Student: The target is a cupredoxin-like protein from Gammaproteobacteria: MSTRMIRIFAFAAACVAVAAQADELPAYKLTVTDAGFEPSTLEVTAGQRFRLDVTNASKAPIEFESKPLKKEKIIAAGASTTLEFQALKPGGYKFVNEFRETEKAGQGEIVAH

The starting antibody Fv is: VH: QVQLVQSGAEVKKPGSSVKVSCKASGGSSSIKGASWVRQAPGQGLEWMGSINLDFDTINYAQKFQGRVTITADESTSTAYMELSSLRSEDTAVYYCARIEHQAFSHWGQGTLVTVSS VL: DIQMTQSPSSVSASVGDRVTITCRASQGIDIVVNWYQQKPGKAPKLLIYATVLLESGVPSRFSGSGSGTDFTLTISSLQPEDFATYYCQQYDDTYTFGQGTKVEIK

A model of the two together, with the target as the first chain:
Amino acid sequence: MSTRMIRIFAFAAACVAVAAQADELPAYKLTVTDAGFEPSTLEVTAGQRFRLDVTNASKAPIEFESKPLKKEKIIAAGASTTLEFQALKPGGYKFVNEFRETEKAGQGEIVAH
Amino acid sequence: QVQLVQSGAEVKKPGSSVKVSCKASGGSSSIKGASWVRQAPGQGLEWMGSINLDFDTINYAQKFQGRVTITADESTSTAYMELSSLRSEDTAVYYCARIEHQAFSHWGQGTLVTVSS
Amino acid sequence: DIQMTQSPSSVSASVGDRVTITCRASQGIDIVVNWYQQKPGKAPKLLIYATVLLESGVPSRFSGSGSGTDFTLTISSLQPEDFATYYCQQYDDTYTFGQGTKVEIK
Repeated sequence: MSTRMIRIFAFAAACVAVAAQADELPAYKLTVTDAGFEPSTLEVTAGQRFRLDVTNASKAPIEFESKPLKKEKIIAAGASTTLEFQALKPGGYKFVNEFRETEKAGQGEIVAH
Repeated sequence: QVQLVQSGAEVKKPGSSVKVSCKASGGSSSIKGASWVRQAPGQGLEWMGSINLDFDTINYAQKFQGRVTITADESTSTAYMELSSLRSEDTAVYYCARIEHQAFSHWGQGTLVTVSS
Repeated sequence: DIQMTQSPSSVSASVGDRVTITCRASQGIDIVVNWYQQKPGKAPKLLIYATVLLESGVPSRFSGSGSGTDFTLTISSLQPEDFATYYCQQYDDTYTFGQGTKVEIK
């Protein structure tokens, strides 16, 4: 009398540890000079999280600020920083160098499609 | 030119609460970013907390967490700070300040709160 | 909490002197430091933000410098109206003031 044991082989599918995905996000570049933002209009993919690598190539501290995106960061002259953003709905999202916000050189926009 | 006008001086008993108002007037700005700072007699400046309506944030100094409540009413351009469970050590001048550049660019005249038996 | 330690606690100086006030952060805070002036019986006044930038209407004899942990406010030629207490403030994580430096005119 052989008792049939159905051996369910649970290969533990190795649950891949959820790695932080920040370095795999789409990355966009933004450079600040004394003349303003380069580019002044930044086009990003809507519906996808992304990174923005901001380099302050101007001679003074700047404050990157976007009220619609709830981001602000002071960046020393010659320094760089990386900002992370949530997925955006299609539309335009204004940003400024808050220290020059009344000047056209201190203004920019992220456009999501 | 923005001006911040605070409510008048108050005398309070230990264990009670105080609510100080700060109204912004002049210029085109409503009160969207405000901080509260106190100064006990002969002492330095002590940050209590801040509210920023543009960023939907409220932060309190750890020392005051659970005793302080900061609110703002955009329709009246008025910020409020309420401090509960008052002690004699809370005797101080309480300032409101408007936040610009992540700095306290404009300050109210201060409100003396005296806590005594 | 990030602590800000000012030195000296007080300084006695003559009109025309160069005055230097230092502030040390308990950890690296990049350049996120403000400086305030307070005269007796009055609210503080913002002088400098982002370590180096002068607030509108502040005389050019005031300057700021530093990064990381060590920050300096300098008054290049002290004037009678500069008799006040000066505070640094960090804003890397919440806000913290230094304990203040009183500048007295001889």

Tutor: Every structure and outcome here is a computed prediction, not a measurement.

Student: Numbering sequentially along the heavy (H:) and light (L:) chains, is L:I31L a predicted gain-of-affinity mutation?

Tutor: No, predicted affinity falls sharply. In CDR-L1, L:Ile31 rests against target Pro61, Ile74 and Ala76. Leucine keeps Pro61 and Ala76 but misses Ile74, while L:Ala50 also loses Ile74 and H:Gln102 loses target Glu72. Both side chains are hydrophobic, so the branching probably matters.

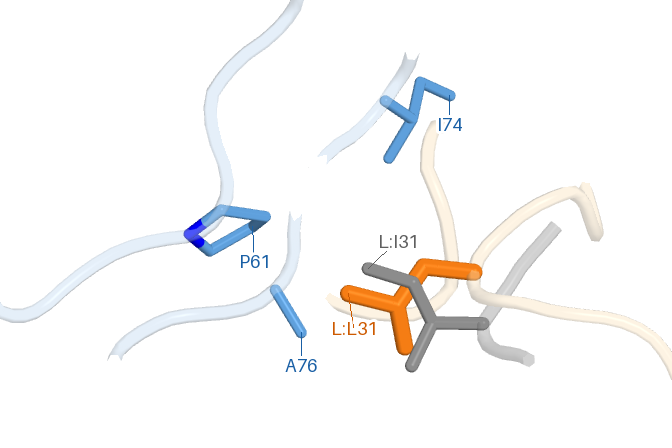
L:I31L beside target Pro61, Ile74 and Ala76, with the old side chain gray, the new one orange and target residues blue. The close-ups each come from a single predicted structure, whose polar contacts are dashed; the text counts only contacts that most of the models share.

Student: Evaluate H:F55G: better binder, worse binder, or equivalent?

Tutor: A far worse binder, as modelled. H:Phe55 in CDR-H2 lies across target Lys70, Lys71 and Glu72, whose carbon stems can support an aromatic ring. Glycine makes no lasting contact, and packing elsewhere weakens, including H:Asp54 against target Lys67. The ring seems to anchor this loop.

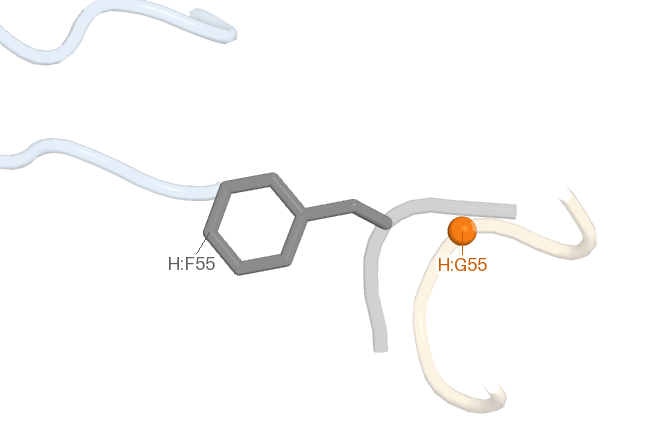
H:F55G, with the old binder laid onto the new pose and no target residue close enough to draw.

Student: Would L:L53I tighten or loosen the grip on the target?

Tutor: Neither, the prediction suggests. At this CDR-L2 position, leucine and isoleucine both sit against target Pro61 and Phe99. That nonpolar patch appears to accept either shape.

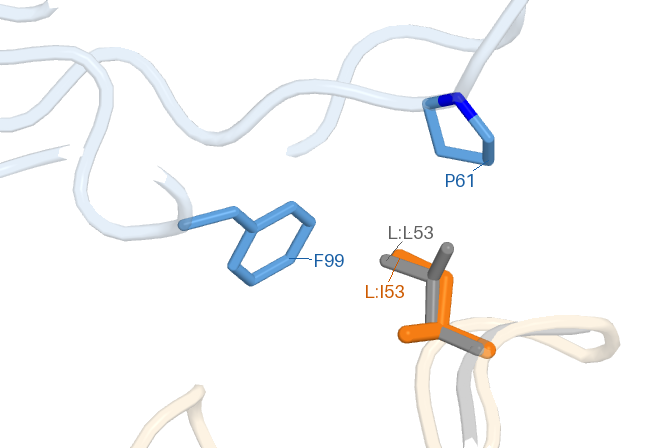
L:L53I beside target Pro61 and Phe99.

Student: Tell me plainly whether H:Q102Y + L:Y49D + L:L53I helps or harms binding.

Tutor: It harms predicted binding badly, and no reliable pose emerges. In the current lead, H:Gln102 of CDR-H3 hydrogen-bonds to target Glu63 and touches Glu72, while framework residue L:Tyr49 lies against target Phe99. A bulky tyrosine might crowd the first site, and aspartate is a poor partner for a phenyl ring. L:L53I was harmless alone, but the other two cannot be separated.

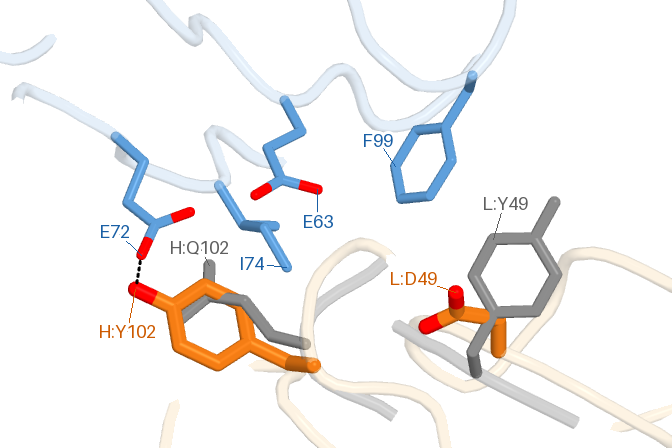
H:Q102Y and L:Y49D near target Glu63, Glu72, Ile74 and Phe99.

Student: Give a verdict on L:L53Y: tighter, looser, or the same?

Tutor: Looser, by prediction. Tyrosine keeps leucine's contacts with target Pro61 and Phe99 and adds a hydrogen bond to the Pro61 backbone, but L:Ala50 comes away from target Ile74. Since isoleucine was tolerated, the larger ring may be unsettling the loop's fit.

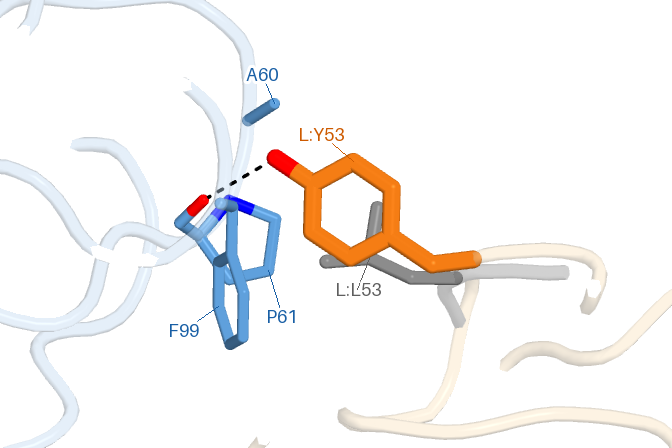
L:L53Y beside target Ala60, Pro61 and Phe99.

Student: Claim: the H:F55H + H:H101V + L:L53R variant and the current lead bind about equally. True or false?

Tutor: False; it is predicted to bind far worse, with no trustworthy pose. H:Phe55 becomes more polar, and L:Leu53 becomes charged beside a nonpolar patch. In CDR-H3, H:His101 hydrogen-bonds to target Glu98 and leans on Phe99, and valine's side chain cannot make that bond. Any of these could be responsible.

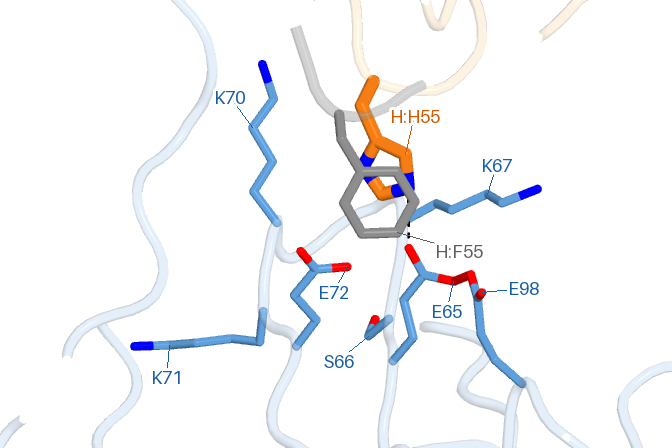
H:F55H near target Glu65, Ser66, Lys67, Lys70, Lys71, Glu72 and Glu98.

Student: Is L:A50S expected to gain affinity?

Tutor: No, it is expected to reduce it. L:Ala50 in CDR-L2 tucks against target Ile74 and Phe99, whereas serine keeps only Phe99. A hydroxyl is probably unwelcome between those hydrophobic side chains.

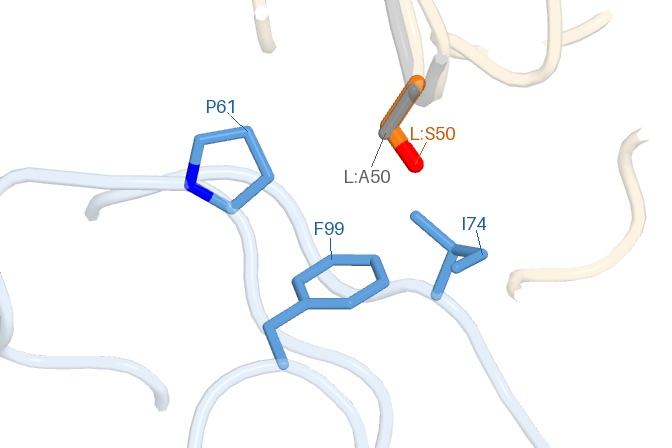
L:A50S beside target Pro61, Ile74 and Phe99.

Student: How does H:D56K compare: better, worse, or equivalent?

Tutor: A worse binder in the prediction. H:Asp56 in CDR-H2 forms a salt bridge with target Lys70. Lysine only grazes that residue, and H:Asp54 loses its backbone hydrogen bond to it. Repulsion between positive charges is a likely cause.

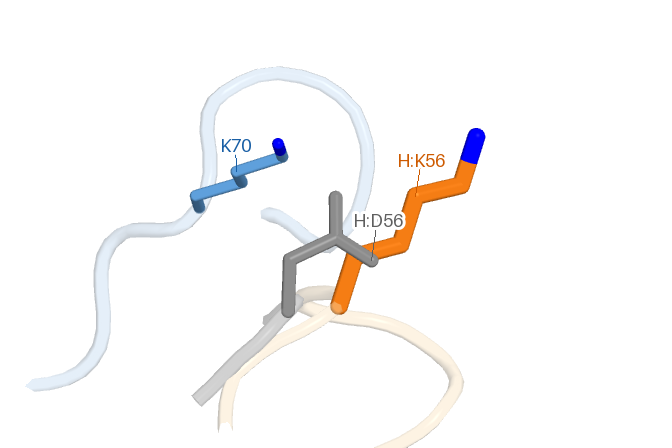
H:D56K beside target Lys70.

Student: Would L:E55Q tighten or loosen the grip?

Tutor: Tighten it, as computed, so this becomes the current lead. Neither glutamate nor glutamine at this CDR-L2 position touches the target steadily. Elsewhere, H:His101 gains a backbone hydrogen bond to target Glu98, while L:Ala50 loses Ile74. Shedding a negative charge might ease the approach to the target's glutamates, but direct contacts don't explain the gain.

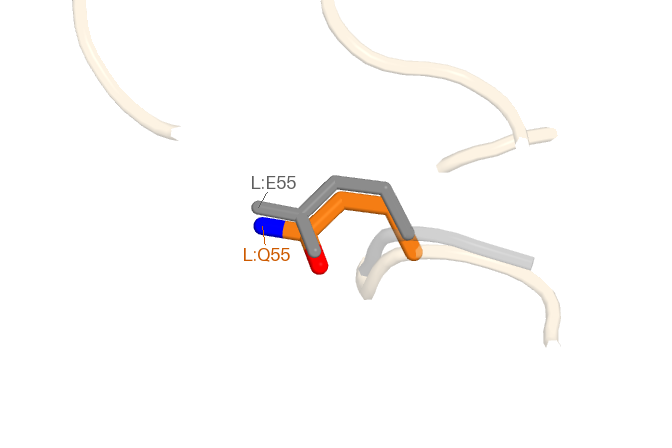
L:E55Q, with no target residue close enough to draw.

Student: Does H:H101Y + L:V32W help or harm?

Tutor: It harms predicted binding severely, leaving no dependable pose. H:His101 was hydrogen-bonded to target Glu98 and nestled against Phe99, and L:Val32 in CDR-L1 touched target Ile74. Both replacements are larger, so crowding is plausible, but this variant cannot say where.

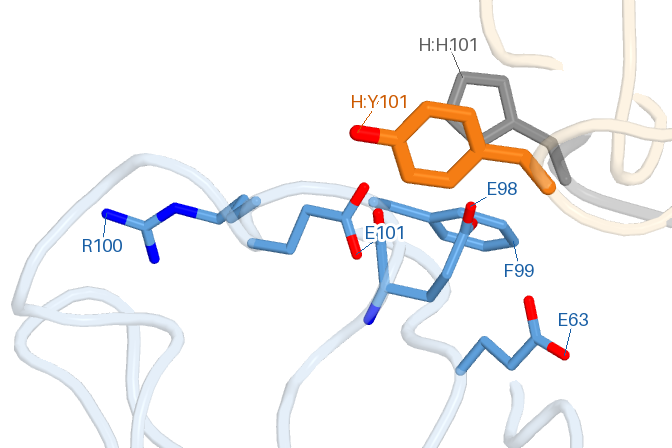
H:H101Y laid onto the earlier design's pose, near target Glu63, Glu98, Phe99, Arg100 and Glu101.

Student: And the verdict on L:V32W alone?

Tutor: Much looser, in the model. Tryptophan extends valine's contact with target Ile74 to Lys73 and Thr81, but the pose shifts. H:His101 picks up target Glu63 and Ile74, while H:Asp54 and H:Asp56 lose their salt bridges to target Lys67 and Lys70. The large ring apparently levers the antibody out of position. It is enough alone for a large loss, so the effect of H:H101Y remains unknown.

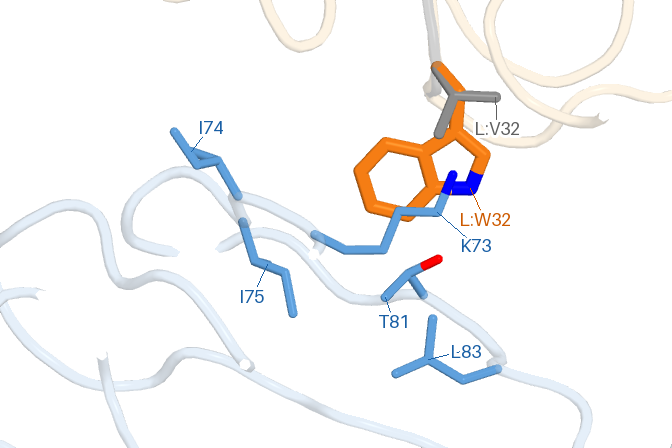
L:V32W near target Lys73, Ile74, Ile75, Thr81 and Leu83, with the old binder laid onto the new pose.

Student: True or false: H:E100A + L:D30W + L:Y49F binds about as well as the current lead?

Tutor: False; predicted binding is weaker. H:Glu100 in CDR-H3 only brushed target Glu98, and alanine makes no steady contact. In CDR-L1, L:Asp30 skimmed target Ile74 and Ala76, and tryptophan merely skims Ala76, Ala79 and Ser80. L:Phe49 keeps target Phe99.

CDR-H3 also changes partners: H:Gln102 leaves target Glu63 for Ile74, and H:His101 bonds to Glu63 while losing its backbone bond to Glu98. No single mutation can be blamed.

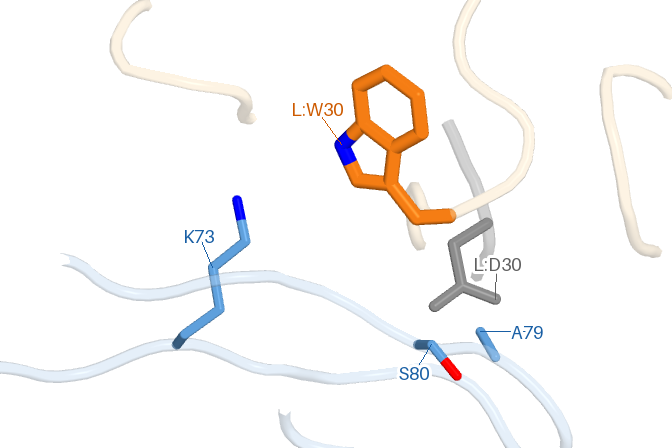
L:D30W near target Lys73, Ala79 and Ser80, with the old binder laid onto the new pose.

Student: Does H:Q102T raise predicted affinity?

Tutor: No, it lowers it. H:Gln102 hydrogen-bonds to target Glu63 and presses against both Glu63 and Glu72. Threonine hardly reaches those residues or Ile74, so it is probably too short to fill the space.

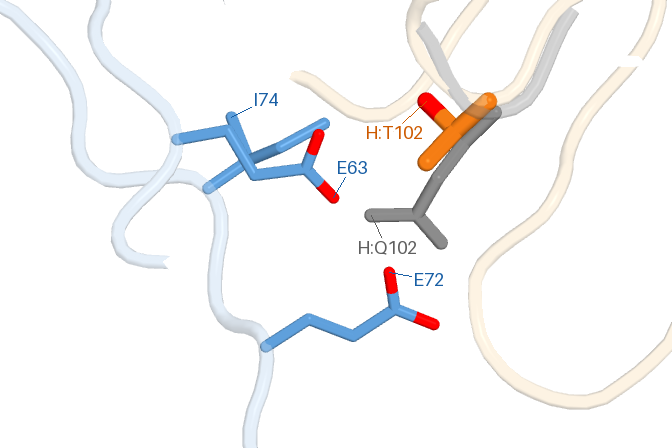
H:Q102T beside target Glu63, Glu72 and Ile74.

Student: Evaluate H:L53T + H:Q102L: better, worse, or equivalent?

Tutor: A better binder by prediction, and both mutations enter the current lead. H:53 in CDR-H2 has no steady target contact before or after. H:Leu102 gives up glutamine's bond to target Glu63 and settles against Glu72 and Ile74. H:His101 now bonds to Glu63, H:Phe55 reaches target Lys67, and L:Asp30 bonds to target Thr81.

Those gains come at the cost of the H:Asp54 and H:Asp56 links to target Lys70 and the H:His101 backbone bond to Glu98. Leucine plausibly offers both the reach threonine lacked and a nonpolar surface for Ile74, though H:L53T may contribute.

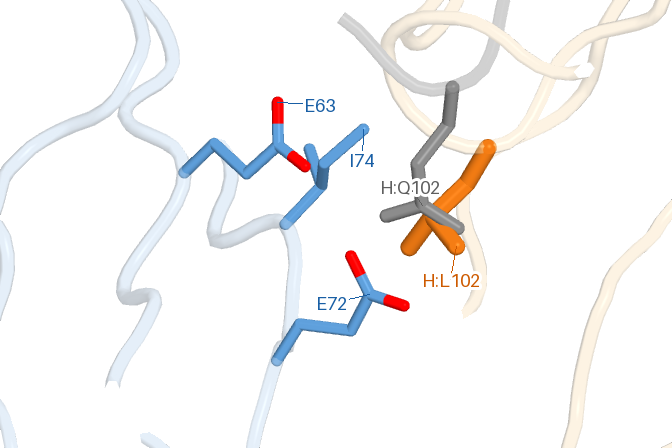
H:Q102L beside target Glu63, Glu72 and Ile74.

Student: Would H:G33Y make the grip tighter or looser?

Tutor: It is predicted to loosen it. Neither residue at this CDR-H1 position holds a target contact. H:Asp56 regains its salt bridge to target Lys70, but H:His101 loses target Glu98 and L:Asp30 loses Thr81. The effect looks indirect, perhaps because a ring in place of glycine disturbs neighbouring loops.

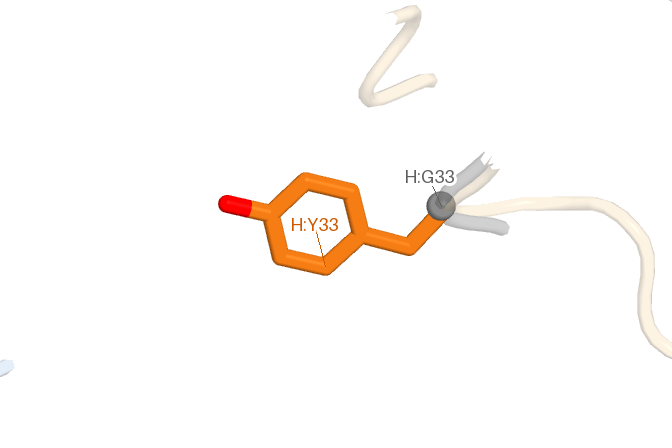
H:G33Y, with the old binder laid onto the new pose and no target residue close enough to draw.

Student: Tell me plainly whether L:I29D + L:D30N + L:Y91H helps or harms.

Tutor: It helps predicted binding, and all three join the current lead. L:Asp30 bonded to target Thr81, whereas L:Asn30 hydrogen-bonds to the backbone of Ile74 and Ala76 and lies against Ile75, Ala79 and Thr81. An amide can both donate and accept hydrogen bonds, which suits exposed backbone. L:Ile29 and L:Tyr91 had no steady contact in the previous lead; now L:Asp29 grazes target Ala79 and Ser80, and L:His91 in CDR-L3 meets Ile74.

H:Asp56 also recovers target Lys70, H:Leu102 adds Lys73 and L:Val32 adds Ala76, although H:His101 loses its hydrogen bond to Glu98. The asparagine is an attractive explanation, but no variant isolates it.

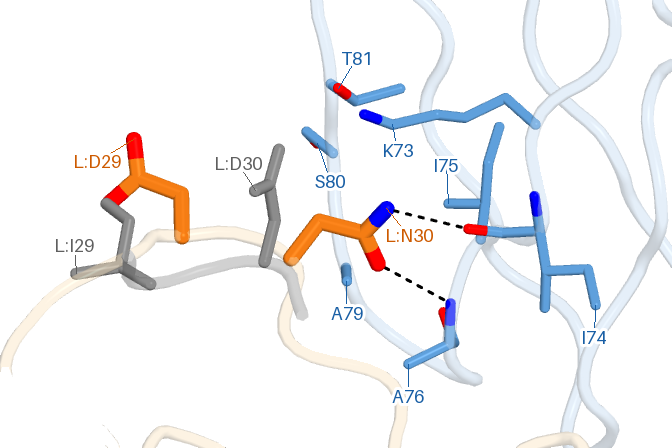
L:D30N and L:I29D near target Lys73, Ile74, Ile75, Ala76, Ala79, Ser80 and Thr81.

Student: What is the verdict on L:L53I in this background?

Tutor: About the same predicted binding, so leucine stays. Isoleucine again keeps the contacts with target Pro61 and Phe99, suggesting that this tolerance survives the changes elsewhere.

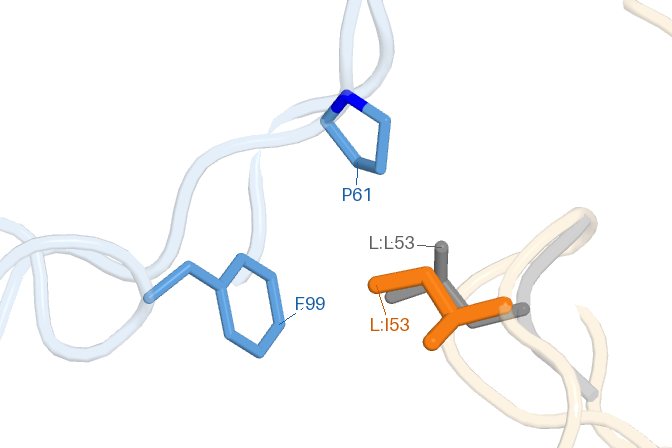
L:L53I in the updated background, beside target Pro61 and Phe99.

Student: Which design is best overall?

Tutor: The current lead, carrying H:L53T + H:Q102L + L:I29D + L:D30N + L:E55Q + L:Y91H. It is predicted to bind far better than the start, with a confidently modelled interface.

Its sequence is: VH: QVQLVQSGAEVKKPGSSVKVSCKASGGSSSIKGASWVRQAPGQGLEWMGSINTDFDTINYAQKFQGRVTITADESTSTAYMELSSLRSEDTAVYYCARIEHLAFSHWGQGTLVTVSS VL: DIQMTQSPSSVSASVGDRVTITCRASQGDNIVVNWYQQKPGKAPKLLIYATVLLQSGVPSRFSGSGSGTDFTLTISSLQPEDFATYYCQQHDDTYTFGQGTKVEIK

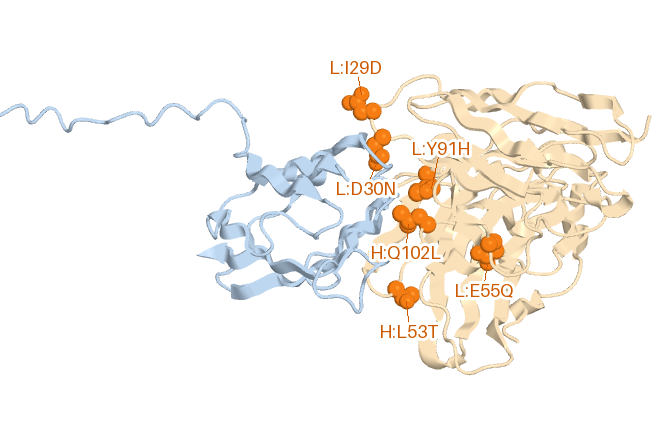
The whole final complex, with the target pale blue, the binder pale orange and side chains that differ from the start as orange spheres.

Student: What does this target want from a binder?

Tutor: The predictions favor closely fitted hydrophobic packing around target Pro61, Ile74 and Phe99. That means valine at L:32, alanine at L:50, and leucine or isoleucine at L:53, with L:Tyr49 against Phe99. Isoleucine was preferred to leucine at L:31. H:Leu102 and L:His91 also cover Ile74, though each arrived alongside other mutations.

Around that core, they favor phenylalanine at H:55 across target Lys67 and Lys70 to Glu72, aspartate at H:56 facing Lys70, and neutral glutamine over glutamate at L:55. The best design also has L:Asn30 bonding to target backbone, H:His101 bonding to Glu63 beside Phe99, H:Asn52 bonding to Glu72, and L:Asp92 pairing with Lys73, although their separate contributions are untested.

The predictions disfavor large rings at L:32, L:53 and H:33, a hydroxyl at L:50, a positive charge at H:56, and shrinking H:55 to glycine or H:102 to threonine. An added contact is no guarantee of a predicted gain when the side chain making it disturbs the rest of the fit.